# Designing a minibinder for the PH domain of human Rho guanine nucleotide exchange factor 2

Target: KLIHDGCLLWKTATGRFKDVLVLLMTDVLVFLQEKDQKYIFPTLDKPSVVSLQNLIVRDIANQEKGMFLISAAPPEMYEVHTASRDDRSTWIRVIQQSVR

Starting binder: PRARLRRLRAADFLSEDVRRDLVAFARFAIGRPATLEVFENPDGTSTWRLTDEDTGEELTFTYDRNGRRIAARRRQ

Modelled complex:
């Protein structure tokens, strides 16, 4: 089941931001890039599939559009930025509801 | 009439087969440059083609109008 989807900015290990499509499913998040009517799996520095089990979501202090996804499987931290504070609030809510 | 390249749609994710296969594609792509294309076929089926851009290997899955996978092919 697809619970929510949207475009976010993924912060890479070098500090650059990439536009990604994020798919929130019942038990995973999947990240994709759309380019020239094709979809690319962003695999540069960490996996593009994240389990919701034990996933922690936190807003970033003093960055109203930023949030951290602190994943147990894989054991990674993702920094993603939304288009607005309201978008961030929505993403945090739907992810936290889906983790439960 | 020919298959047409299309965007992913919310309706695609009503299918358990499609969701399972997309997650498998995402896991396959870890550490490699992989590209996914989605085609709408004239007969109402859809074809999802995953390409490994380093090797040129292709995996294609075809789904019927109910989203059930009805074909799988590997090239090269």
């Amino acid at each position: 089941k697809l619970i929510h989807d949207g475009c976010l900015l993924w912060k890479t290990a070098t500090g650059r931001f990439k536009d990604v499509l994020v798919l929130l499913m019942t038990d995973v998040l999947v990240f994709l890039q759309e380019k020239d009517q094709k979809y690319i799996f962003p695999t540069l520095d960490k996996p593009s599939v994240v389990s919701l089990q034990n996933l922690i979501v936190r807003d970033i202090a003093n960055q109203e559009k930023g949030m951290f996804l602190i994943s147990a499987a894989p054991p990674e931290m993702y920094e993603v930025h939304t288009a607005s504070r309201d978008d961030r609030s929505t993403w945090i809510r739907v992810i936290q509801q889906s983790v439960r | 009439p020919r298959a047409r390249l299309r965007r992913l749609r919310a309706a695609d994710f009503l299918s358990e087969d499609v969701r399972r296969d997309l997650v498998a594609f995402a896991r396959f792509a870890i550490g490699r440059p992989a590209t996914l294309e989605v085609f709408e076929n004239p007969d109402g089926t859809s074809t999802w083609r995953l390409t490994d851009e380093d090797t040129g290997e292709e995996l294609t899955f075809t789904y019927d109008r109910n989203g059930r996978r009805i074909a799988a092919r590997r090239r090269q």

All structures and binding effects here are computed predictions that experiments would have to confirm.

## The N-terminal loop

The first candidate puts lysine in place of binder Arg7, which forms a salt bridge with target Glu34, and methionine in place of Leu8, which lies against target Tyr39 and hydrogen-bonds to it through the backbone. It scores far below the starting design. The model cannot place it reliably, and either mutation could be responsible.

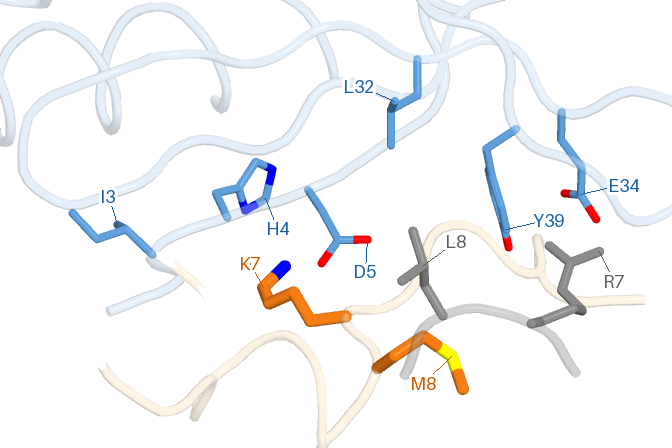
Lys7 and Met8 overlaid on the earlier pose near target Glu34 and Tyr39, with old side chains gray, new ones orange and target residues blue. Each close-up shows one of several predicted models, with close polar atoms joined by dashes; the description keeps to bonds found in a majority of the models.

## The helices and their neighbors

Next come tyrosine in place of Ile30, which rests on target Pro47, and aspartate in place of Glu37, which packs and pairs charges with target Lys38. The pair is predicted to diminish binding. Tyr30 reaches target Lys46 as well as Pro47, while the shorter Asp37 keeps the salt bridge but loses the packing, one possible cost.

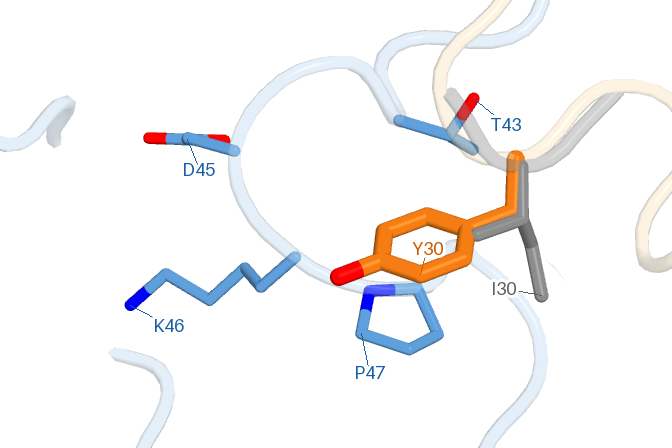
Tyrosine at binder position 30, with target Lys46 and Pro47.

Leucine goes in place of Arg19, which lies along target Lys1 and Met25. The candidate scores level with the running best and is set aside. Leu19 touches target Lys1 and Leu2, and binder Val23 meets Met25 as Phe13 leaves it, so the changes may cancel.

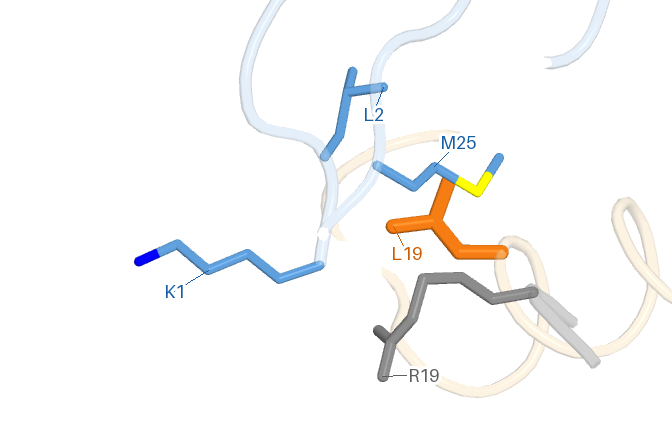
Leucine at binder position 19, with target Lys1, Leu2 and Met25.

This candidate has arginine in place of Ala26, which sits on target Phe41, and serine in place of Ile30, the neighbor of target Pro47. By the model, it is far less likely to bind. No dependable pose emerges. A long, charged side chain may not fit beside Phe41, though the serine could also contribute.

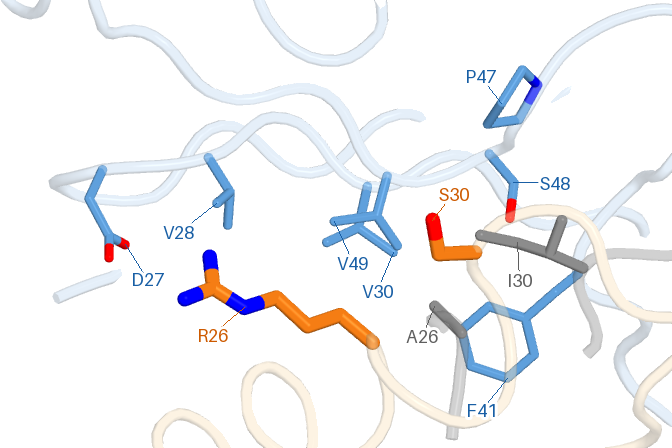
Arg26 and Ser30 on the binder, with target Phe41, Pro47 and Val49.

Tyrosine is tried in place of Leu22, another helix residue against target Phe41. The result is expected to be a much weaker binder. Its placement is uncertain, but a larger ring with a polar hydroxyl plausibly crowds this nonpolar spot.

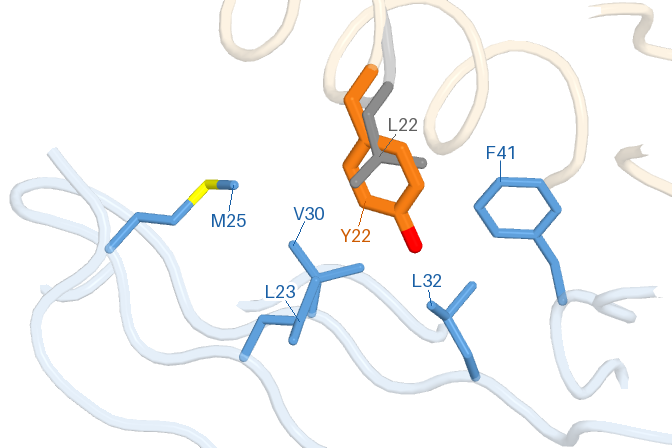
Tyrosine at binder position 22, with target Leu23, Met25 and Phe41.

Isoleucine stands in place of Phe13, which covers target Leu2, Leu23 and Met25. This mutation scores far below the running best. Ile13 retains the leucines but not Met25. That contact also lapsed with Leu19, at no evident cost, so the broad aromatic ring itself may be what matters.

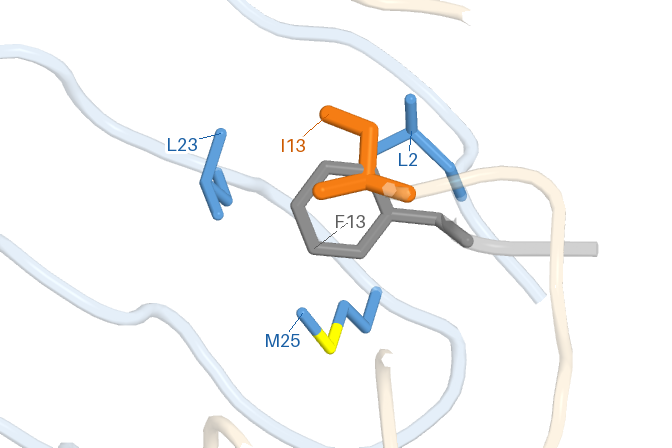
Isoleucine at binder position 13, with target Leu2, Leu23 and Met25.

The next candidate combines histidine in place of Phe13, on that same target patch, with lysine in place of Ala26, beside target Phe41. It is predicted to diminish binding sharply. The model settles on no clear pose. Both mutations bring polar groups to greasy surfaces, and their effects cannot be separated.

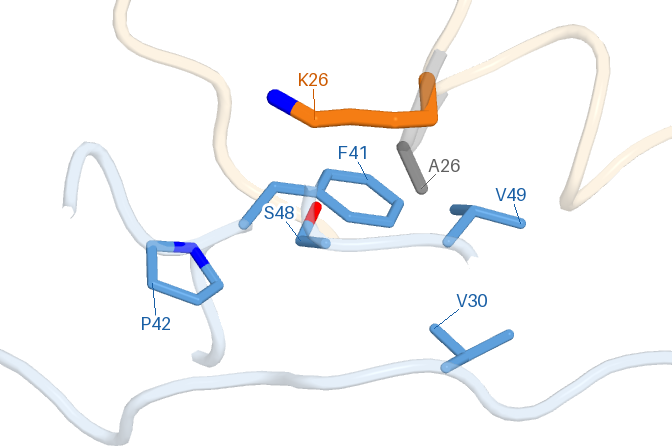
Lysine at binder position 26, with target Val30, Phe41 and Val49.

## The first strand

Isoleucine goes in place of binder Val38, which has no lasting contact with the target. The candidate scores above the starting design and becomes the running best. Ile38 just grazes target Tyr39, and binder Arg7 now packs against target Glu34. The added methyl group may fill a little space while preserving the branching that suits a strand.

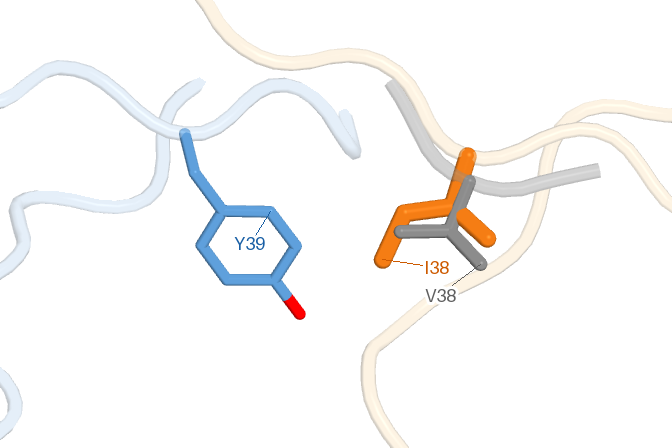
Isoleucine at binder position 38, with target Tyr39.

## Around target Gln37

With Ile38 carried forward, tyrosine is tried in place of Arg6, which only brushes target Gln37. The model finds this candidate far less likely to bind. It has no trustworthy pose, and so faint an original contact does not explain the drop.

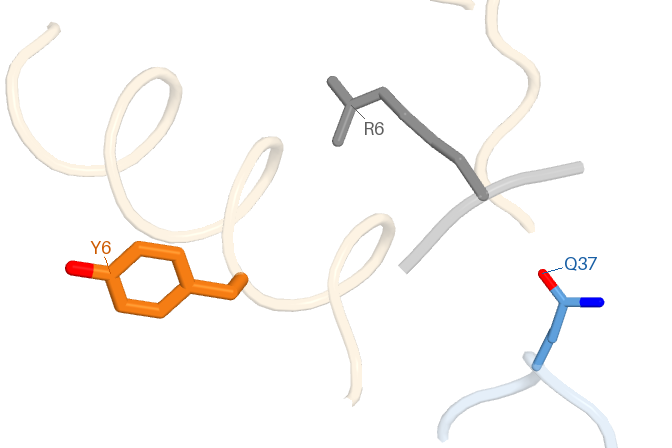
Tyr6 overlaid on the earlier pose, with target Gln37.

Glutamine in place of Arg6 offers a polar, uncharged side chain at the same light contact with target Gln37. It scores far below the running best. Again the pose is unresolved, which suggests that polarity alone cannot substitute for arginine's charge or length.

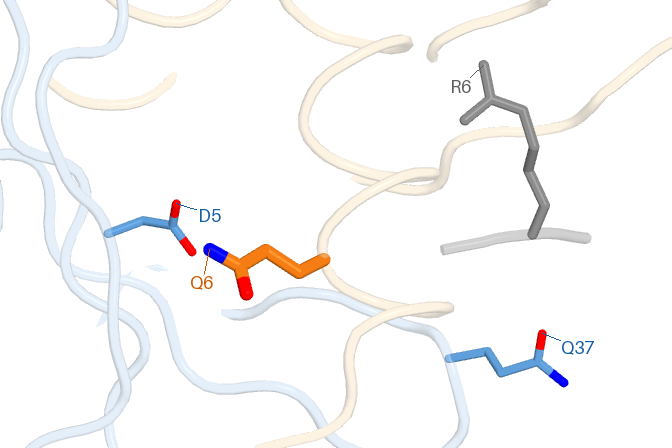
Gln6 overlaid on the earlier pose, with target Asp5 and Gln37.

Leucine in place of Arg6 comes with asparagine in place of Arg32; these arginines skim target Gln37 and Thr43, respectively. A much weaker binder is expected. Neither new residue holds a contact. Binder Leu5 leaves Gln37, and backbone hydrogen bonds from Leu8 to target Tyr39 and Ala29 to Thr43 disappear. Arg6 may help position its loop, although Asn32 clouds that reading.

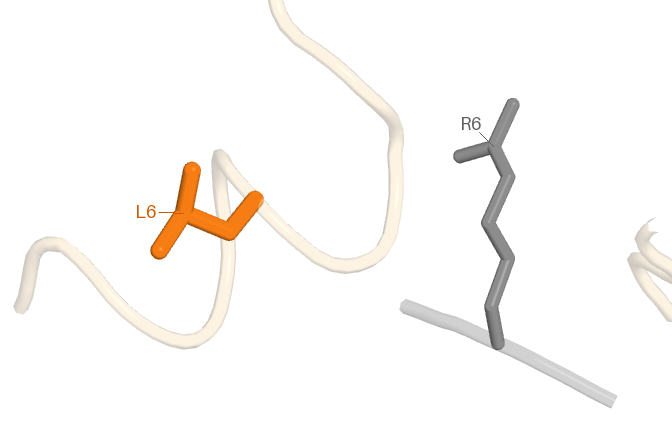
Leucine at binder position 6, with the old binder overlaid on the new pose and no target residue near enough to draw.

## Around target Tyr39 and Phe41

This candidate has glutamate in place of Ile30, now against target Pro47 and Val49, and serine in place of Ala34, whose backbone pairs with that of target Phe41. Predicted binding is essentially unchanged, and neither mutation is kept. Both new residues touch the target only lightly, but fresh packing of binder Leu5 on target Lys38 and Leu36 on target Tyr39 may compensate.

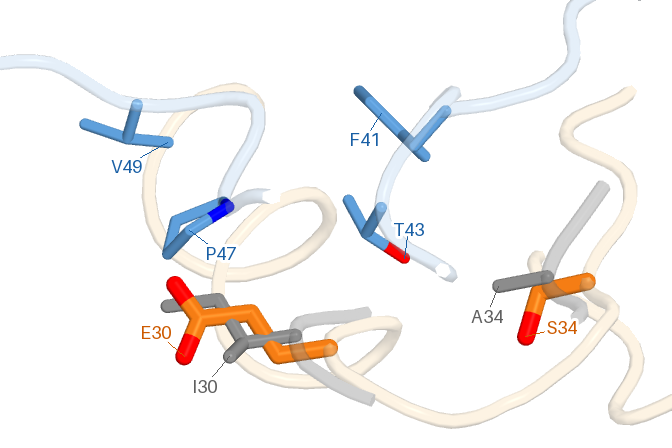
Glu30 and Ser34 on the binder, with target Phe41, Thr43 and Pro47.

Alanine in place of Leu8 trims the side chain lying on target Tyr39, beside their backbone hydrogen bond. The mutation is predicted to diminish binding greatly. No reliable pose remains. Alanine could still make the backbone bond, so leucine's nonpolar bulk probably anchors the loop.

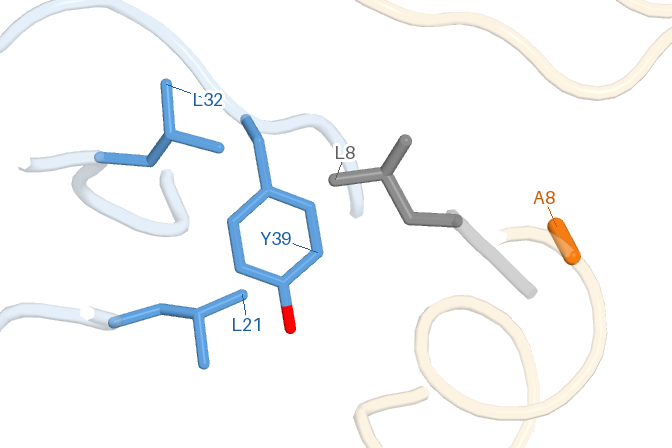
Alanine at binder position 8, with target Leu21, Leu32 and Tyr39.

Glutamate goes in place of Arg19, which touches target Lys1, and glycine in place of Ala29, which packs on target Phe41 and bonds to Thr43 through the backbone. The candidate scores about even with the running best, which stays. Glu19 hydrogen-bonds to the Lys1 backbone and reaches target Met25, perhaps offsetting Gly29's looser contact with Phe41 and Thr43.

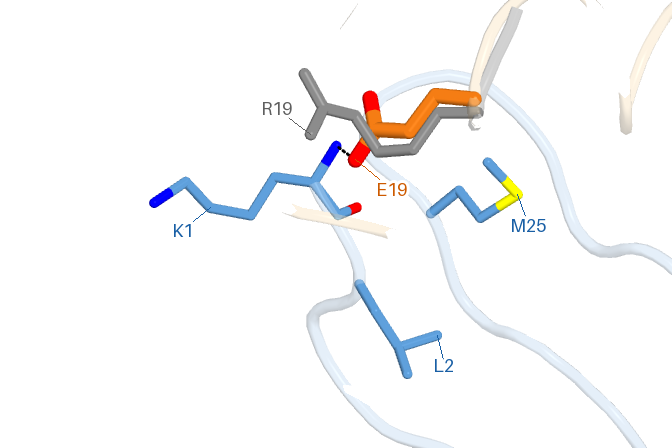
Glutamate at binder position 19, with target Lys1, Leu2 and Met25.

Phenylalanine is tried in place of Leu50, which meets target Phe41 from the binder's second strand. This is expected to be a stronger binder, and it becomes the running best. Phe50 keeps that contact, while binder Ala34 gains packing on Phe41 and Thr35 on target Ile40. A snugger aromatic fit may outweigh losses elsewhere, including Ala29's bond to target Thr43.

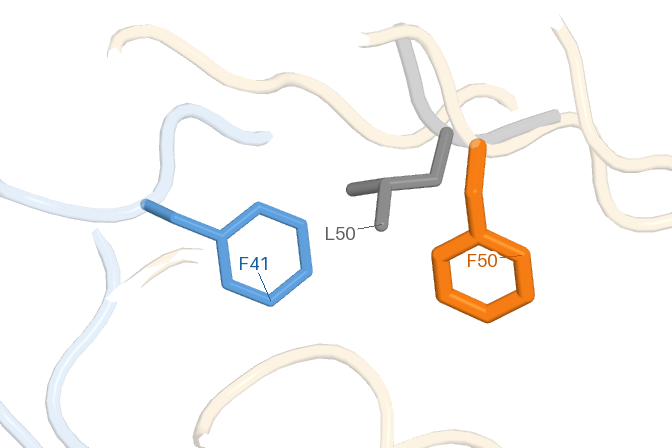
Phenylalanine at binder position 50, with target Phe41.

## The edges of the helices

On top of Ile38 and Phe50 come aspartate in place of Leu14, which makes no consistent target contact, and glutamate in place of Ile30, which rests on target Pro47. Together they are predicted to boost binding, and both are kept. Asp14 stays off the target, but neighboring Phe13 gains a backbone hydrogen bond with target Lys1. Glu30 retains Pro47 and bonds to the backbone of target Ser48. These bonds may help, but neither mutation is tested alone, and Glu30 brought no gain alongside Ser34.

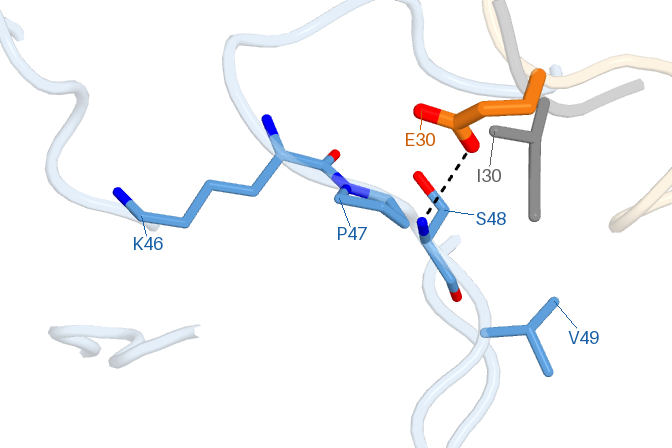
Glutamate at binder position 30, with target Pro47, Ser48 and Val49.

## What the target wants

The best design overall carries Asp14, Glu30, Ile38 and Phe50. It scores far above the start, with a confidently modelled interface.

Final binder: PRARLRRLRAADFDSEDVRRDLVAFARFAEGRPATLEIFENPDGTSTWRFTDEDTGEELTFTYDRNGRRIAARRRQ

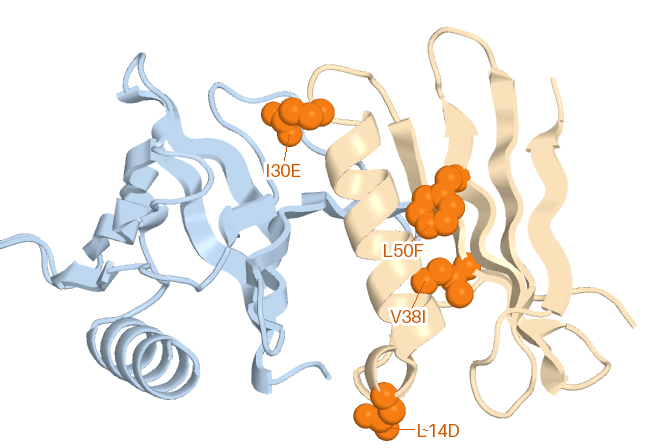
The final complex, with the target pale blue, the binder pale orange and the side chains that differ from the start as orange spheres.

The predictions favor a nonpolar cradle for target Phe41, built from binder Leu22, Phe25, Ala26, Ala29, Leu36 and an aromatic Phe50. Beside it, the backbones of binder Ala34 and Leu36 pair with target Phe41 and Tyr39, and isoleucine is preferred to valine at binder position 38. The model also favors leucine at position 8 against target Tyr39, and phenylalanine at 13 over target Leu2, Leu23 and Met25.

At the edges, the favored design keeps Arg6 and the salt bridge from Arg7 to target Glu34. Binder positions 19 and 30 appear more tolerant, and acidic residues at 14 and 30 are favored as a pair. The predictions argue against replacing Arg6, shrinking Leu8 or Phe13, and putting tyrosine at 22. Long, charged residues at 26 also look best avoided, though they were tried only alongside other mutations.